# Reading a minibinder's interface with Ropporin-1-like protein

The target was Ropporin-1-like protein, possibly just one domain of it.

Target sequence: MNAATQRTDTGLSPGLLKTLHKQLSPRETCSKEEVQKKWKGLCLPVDQLESLLSLGSFGSDIDWMEFFSLGCSALGGTLVSSLKFACEILTEDEEGGAARIPFDTFVKLYTYLAHLDGDMPQQHIDNFLSSLQLQVNKQNGMIQVSNFYISRK

Starting 92-residue minibinder: RSALLKLIRAIFKAARKSGSKGSKDARKFKIEIIRLEVRVFNILSKKDEDKREEIMEIMKELKRVIKRHRGYFPDFLDKIEKELDDIIKEHQ

A model of the two together, with the target as the first chain:
Amino acid sequence: MNAATQRTDTGLSPGLLKTLHKQLSPRETCSKEEVQKKWKGLCLPVDQLESLLSLGSFGSDIDWMEFFSLGCSALGGTLVSSLKFACEILTEDEEGGAARIPFDTFVKLYTYLAHLDGDMPQQHIDNFLSSLQLQVNKQNGMIQVSNFYISRK
Amino acid sequence: RSALLKLIRAIFKAARKSGSKGSKDARKFKIEIIRLEVRVFNILSKKDEDKREEIMEIMKELKRVIKRHRGYFPDFLDKIEKELDDIIKEHQ
């Protein structure tokens, strides 16, 4: 382990965010100290973590999906690209082409990303999410997210 | 050169101190700056590639971000834009 002498930090990357997700996602909330520890363990810049944390309304506990969404937004560039990126991470271990996640997870993800993208009113967010409800009901509370990154071509 | 990274970090520190509390426009500015920081870090970690065109594109994008958000920090961002223009001219 070479953590004490690491001077050439890399920035956040898709692979490193996926690794953080695997380490922290089993919990709905994480302490700030836990996130800092895992961040430093991947040799990520401490200043970058502080920047990301300043974007959210984080107290001593961190909503992991909010922080994950901030990371995806930092790696993407728009709501659509950030959403595509987040869904790819969330479903990368899934097989069979039916890449599905719980709709409750998608609602949190989309809402956070839409607020980060700018001036989208909550009503527009709610309308979009409501438009998906028929599909969600047919799939037992799941949503197939491959449609979002396939249709974006 | 790491001058661009130092400039980006200075901008973010100033934005963090002056306007991070709940303003949607300040938050949007900060996420755009972080995106550029991530790109610079990733370029600097790749020592084998020709980086000059990518760095120039990042500097031009930083200038566009500064112009979009000048209303938040007009005095500070005017100073930063001047420094960025000098850096761009030096590396053309």

The binder sat mainly on its second helix. There K30, I31 and I34 gathered around target L55, R35 hydrogen-bonded to target S73 and G77, and F41 lay against target D9, T10, G11 and P45. From the first helix, F12 met target S51 and R16 formed a salt bridge with target E50.

All structures and outcomes here were computed, and none was measured. Each variant was built on, and compared with, the best design so far: the incumbent.

## Variant 1

E to L at position 37 replaced a second-helix glutamate that grazed target Q48. Predicted affinity was far lower, and the variant had no reliable placement. So light a contact hardly explains this, though the site may need a polar side chain.

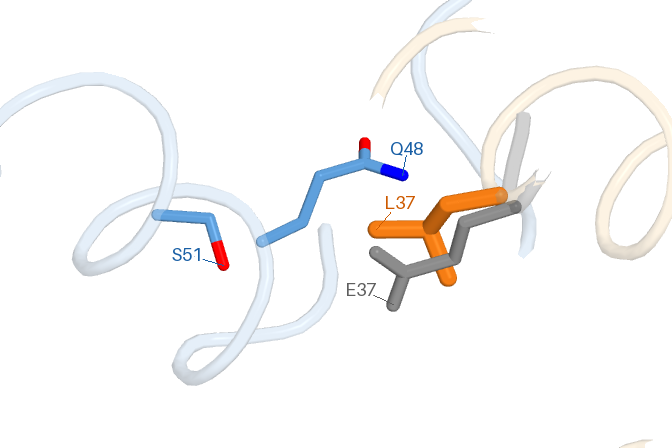
E to L at position 37, overlaid on the incumbent's pose near target Q48 and S51, with the old side chain gray, the new one orange and target residues blue. These views use one predicted model apiece and draw its polar contacts as dashes; the text follows the consensus of the predictions, so the two can differ.

## Variant 2

R to Y at positions 16 and 35 changed the arginines that bonded to target E50 and to target S73 and G77, respectively. Predicted affinity held about level. Y16 rested on target S54, Y35 lay along target L75, G76 and G77, and binder R9 gained a salt bridge to target D47. The new contacts may have offset the lost bonds.

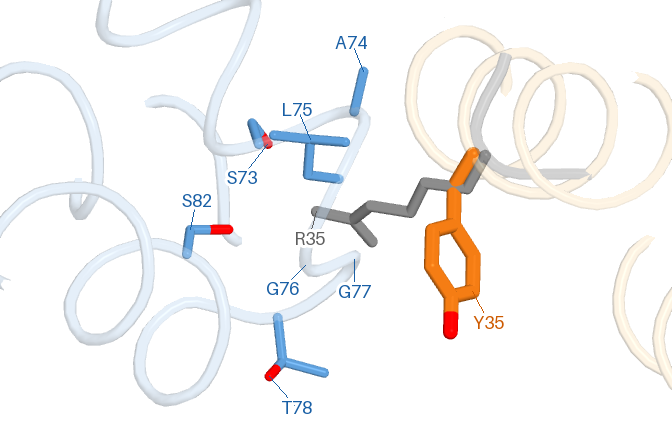
R to Y at position 35, beside the target stretch from S73 to T78.

## Variant 3

K to E at positions 24 and 28 reversed the charge of second-helix residues that brushed target G118 and D117, respectively. The result was lower predicted affinity and an uncertain pose. Repulsion from target D117 and D119 is plausible, though neither replacement was tried alone.

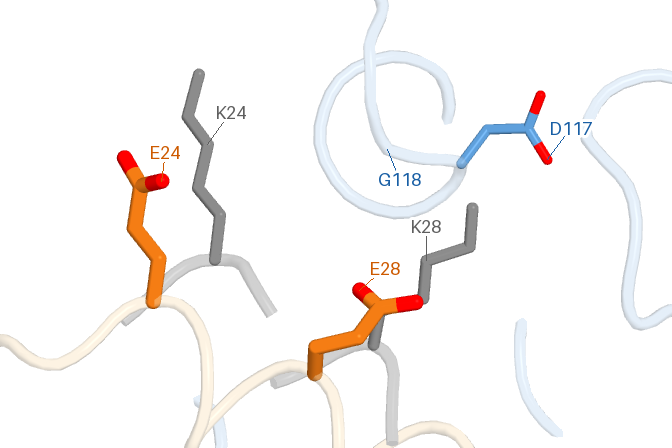
K to E at positions 24 and 28, near target D117 and G118.

## Variant 4

E to M at position 37, by target Q48, came with F to I at position 41, whose ring covered target D9 to G11 and P45. Predicted affinity was much lower, with no dependable pose. Losing the glutamate may have sufficed, as in variant 1, but losing the ring could also have mattered.

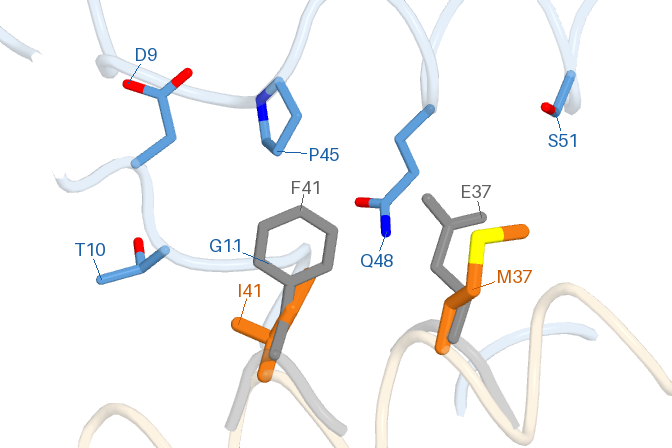
F to I at position 41 and E to M at position 37, overlaid on the incumbent's pose near target G11, P45 and Q48.

## Variant 5

I to E at position 34 changed a residue nestled against target S51, L52 and L55. Predicted affinity dropped steeply, and the binder could not be placed with confidence. Burying a charge against leucines probably cost too much.

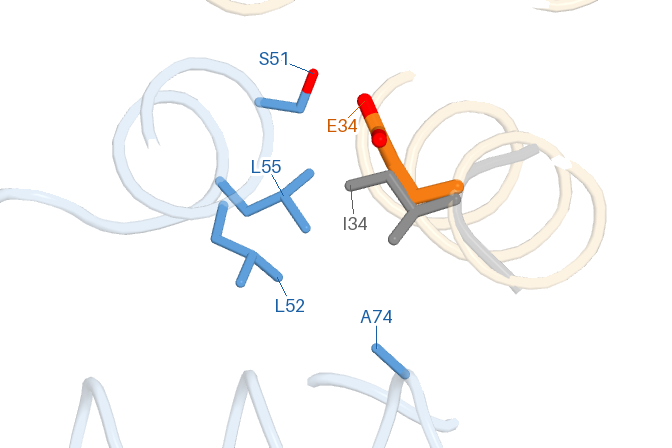
I to E at position 34, overlaid on the incumbent's pose by target S51, L52 and L55.

## Variant 6

R to L at position 27 replaced a second-helix arginine in faint contact with target L55 and L116. Predicted affinity was essentially unchanged. The leucine settled against target L55, a natural hydrophobic pairing that apparently added little.

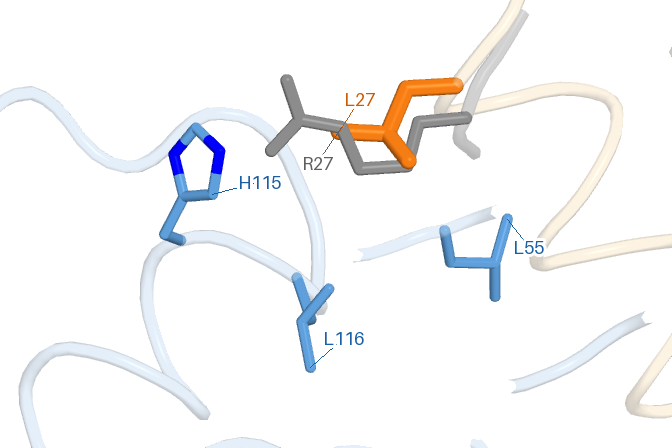
R to L at position 27, near target L55 and L116.

## Variant 7

I to T at position 34, facing target S51, L52 and L55, was paired with F to Y at position 41, over target D9 to G11 and P45. There was little change in predicted affinity. T34 only skimmed its neighbors, Y41 kept the ring's contacts, and binder E37 leaned on target Q48. A small, uncharged residue thus seemed tolerable at 34, at least alongside tyrosine.

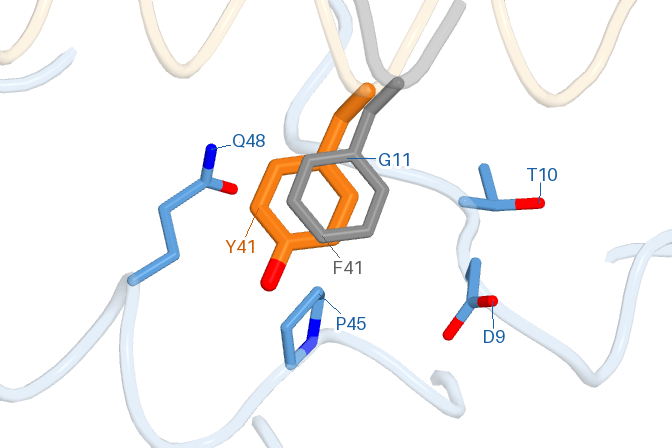
F to Y at position 41, by target D9, T10, G11 and P45.

## Variant 8

V to T at position 38, which lightly touched target L12, Q48 and L75, accompanied S to K at position 45, which had no stable contact. Predicted affinity stayed about the same. T38 hydrogen-bonded to target Q48 and K45 reached target T10, while binder F41 lost target D9, so gains and losses may have canceled. The starting design remained the incumbent.

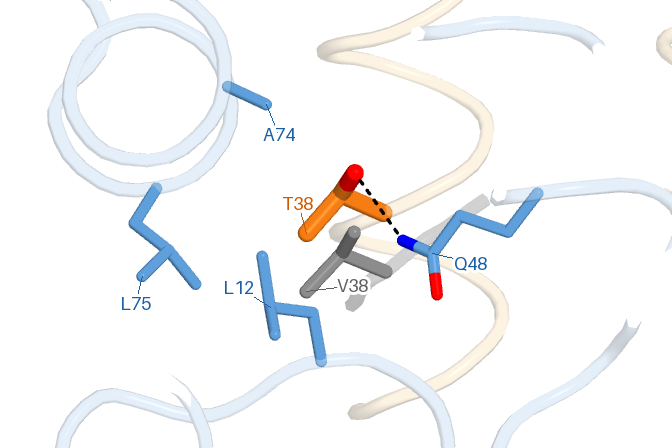
V to T at position 38, among target L12, Q48, A74 and L75.

## Variant 9

F to I at position 12 shrank the side chain resting on target S51, and D to G at position 50 altered a loop residue with no lasting target contact. Predicted affinity was higher, making this the incumbent. I12 just grazed target S51 and S54, and G50 made no stable contact. The contacts leave the gain unexplained.

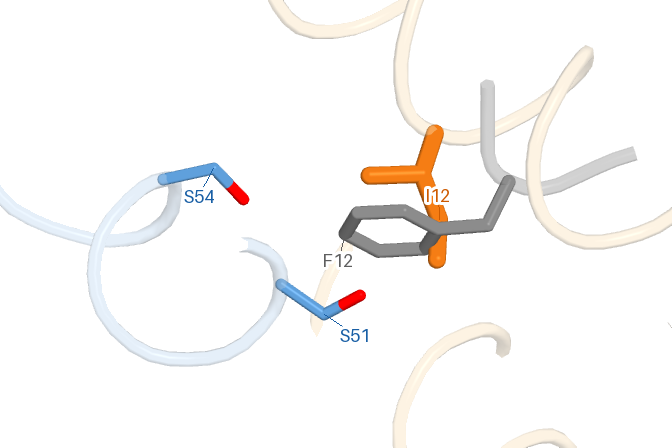
F to I at position 12, near target S51 and S54.

## Variant 10

This variant combined K to L at position 24, R to Y at position 27 and I to R at position 31. The old residues lay against target G118, L116 and the L55/S73/A74 patch, respectively. Predicted affinity came out lower, and the pose was unresolved. Putting a charge on that largely nonpolar patch is one suspect.

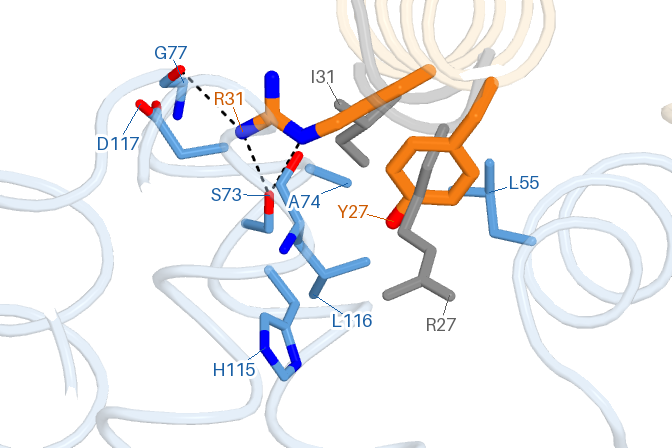
I to R at position 31 and R to Y at position 27, near target L55, S73 and L116.

## Variant 11

R to E at position 9 replaced a first-helix arginine bonded to the backbone of target D47. With it came F to Y at position 41, then touching target G11, P45 and Q48. Higher predicted affinity made this the new incumbent. Y41 stayed on target G11 and P45, while E9 sat close to the like charge of target D47. These contacts offer no clear reason for the gain.

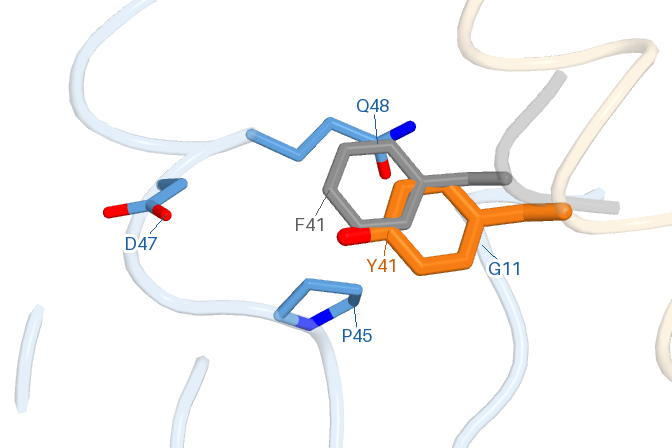
F to Y at position 41, near target G11, P45 and Q48.

## Variant 12

The replacements were R to K at position 1, R to H at position 16 and N to Q at position 42. R1 had no steady partner, R16 lay on target E50 and S54, and N42 brushed target G11 and L12. Predicted affinity rose, and all three were carried forward.

K1 formed a salt bridge with target D47, H16 stayed on target S54, and Q42 skimmed target L12, P14 and L75. Binder K30 also gained a hydrogen bond to the backbone of target S54. The new polar bonds may have helped, but no single replacement can be credited.

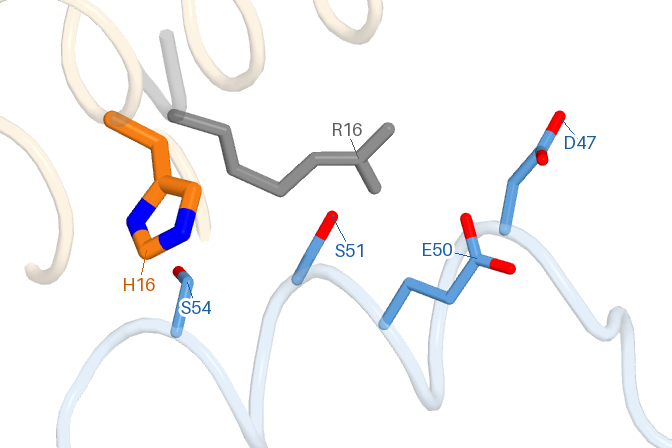
R to H at position 16, near target E50, S51 and S54.

## Variant 13

K to M at position 30 changed the lysine bonded to the backbone of target S54. This gave lower predicted affinity. M30 rested on target L55, and binder R27 lost target L116. Methionine cannot donate the lysine's hydrogen bond, and hydrophobic contact apparently did not make up for it.

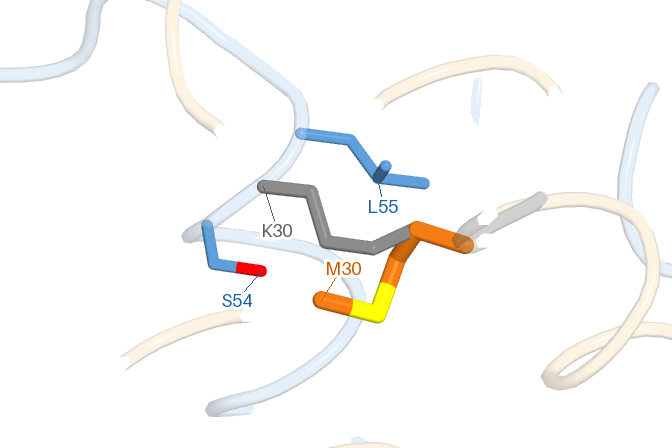
K to M at position 30, beside target S54 and L55.

## Variant 14

K to R at position 1, the partner of target D47, came with R to K at position 35, which bonded to target S73, G77 and D117. Predicted affinity was far lower. R1 had no stable partner, K35 merely brushed target S73 and G77, and binder R27 lost target L116. Lysine may supply neither arginine's hydrogen-bond network nor tyrosine's broad surface, though the lost bridge at position 1 could share the blame.

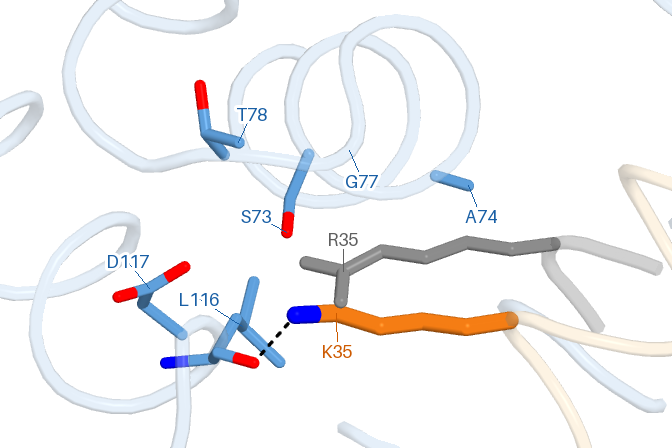
R to K at position 35, near target S73, G77 and D117.

## Variant 15

E to W at position 9, beside target D47, joined K to N at position 24, salt-bridged to target D119, and L to N at position 44, which lacked a steady contact. Predicted affinity fell. W9 lay on target D47 and N44 grazed target D9, but the bridges from binder positions 1 and 24 vanished. Those losses may have outweighed any relief from repulsion.

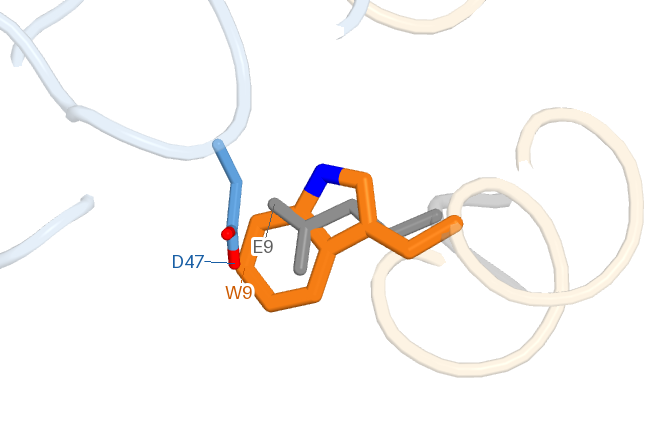
E to W at position 9, next to target D47.

## Variant 16

I to L at position 31 reshaped the residue lying on target L55, S73 and A74. Predicted affinity scarcely moved, so isoleucine stayed. L31 touched target L55 and L116, while binder R27 lost the latter. A similarly sized hydrophobic side chain seemed to serve equally well.

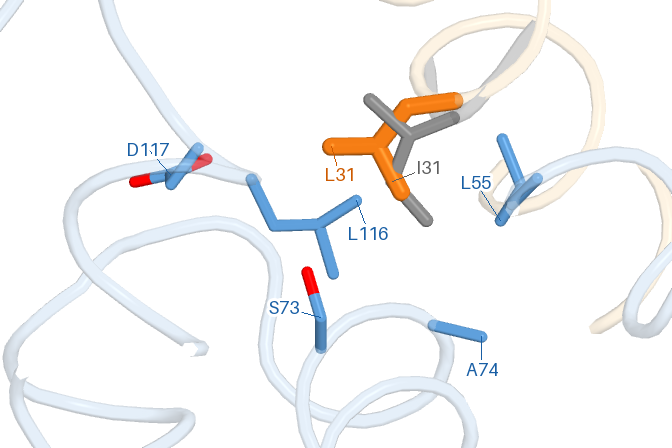
I to L at position 31, near target L55, S73 and L116.

## Variant 17

K to Q at position 28, salt-bridged to target D119, was combined with I to F at position 31, on target L55, S73 and A74. Much lower predicted affinity followed. Q28 only brushed target L116 and G118, F31 met target L55, S73 and L116, and binder R27 again lost L116. The missing charge, the bulkier ring or both could be responsible.

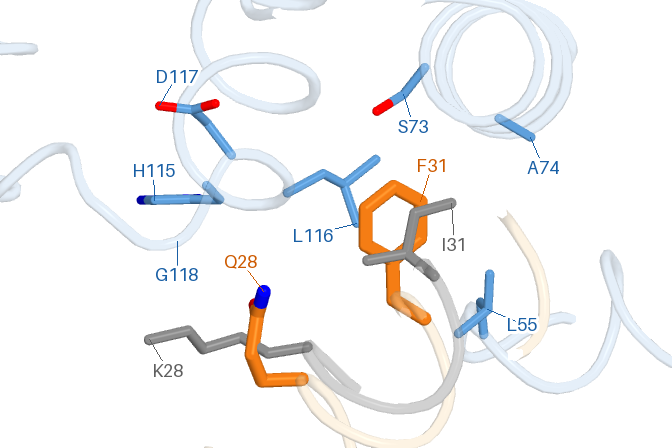
I to F at position 31 and K to Q at position 28, near target L55, L116 and G118.

## Variant 18

V to T at position 38 returned, this time alone, where valine lightly touched target L12, Q48, A74 and L75. Predicted affinity was higher, and the variant became the incumbent. Threonine kept the same light contacts, so they do not explain the gain, although a hydroxyl may suit this partly polar spot.

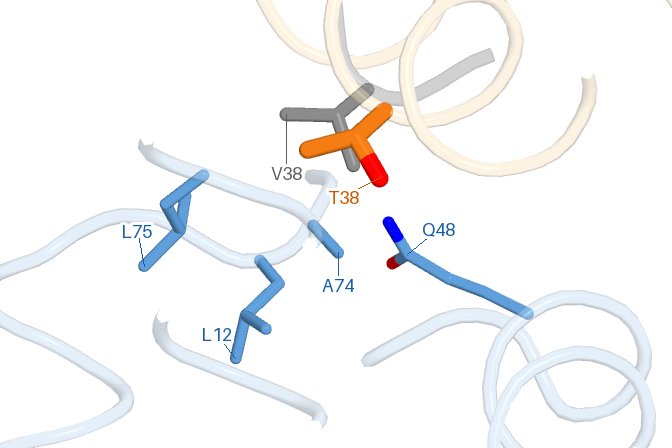
V to T at position 38, with target L12, Q48, A74 and L75.

## What this target wants

Variant 18 was the best design, with a confidently modeled interface and far higher predicted affinity than the start. It carried the replacements from variants 9, 11, 12 and 18.

Final sequence: KSALLKLIEAIIKAAHKSGSKGSKDARKFKIEIIRLETRVYQILSKKDEGKREEIMEIMKELKRVIKRHRGYFPDFLDKIEKELDDIIKEHQ

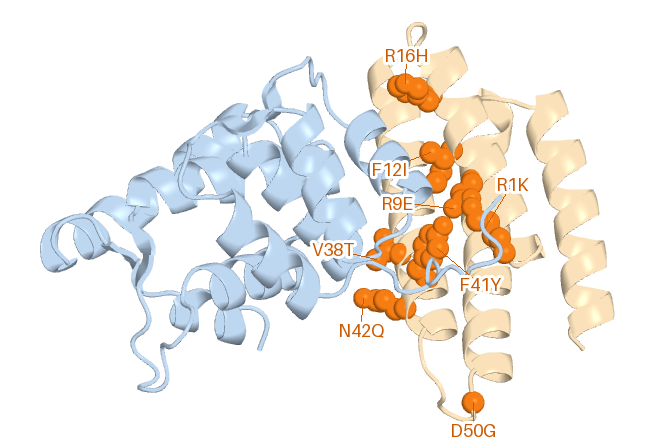
The final complex, with the target pale blue, the binder pale orange and side chains that differ from the start as orange spheres.

The predictions favor a second helix with medium-sized hydrophobic residues against target L55: isoleucine or leucine at 31, and isoleucine at 34, where threonine also seemed tolerable. Around them, they favor K30 for the backbone of target S54, R35 for target S73 and G77, and E37, which ended up hydrogen-bonded to target S51. Farther along, they favor threonine at 38 and an aromatic ring at 41, over target G11 and P45.

At the edges, the favored designs had lysines at 24 and 28 near target D119, and at 1 near target D47, though these were only tested alongside other replacements.

The predictions argue most directly against a negative charge at 34, a hydrophobic residue at 37 and methionine at 30. Lysine at 35 and arginine or phenylalanine at 31 also look risky, on evidence from combined replacements.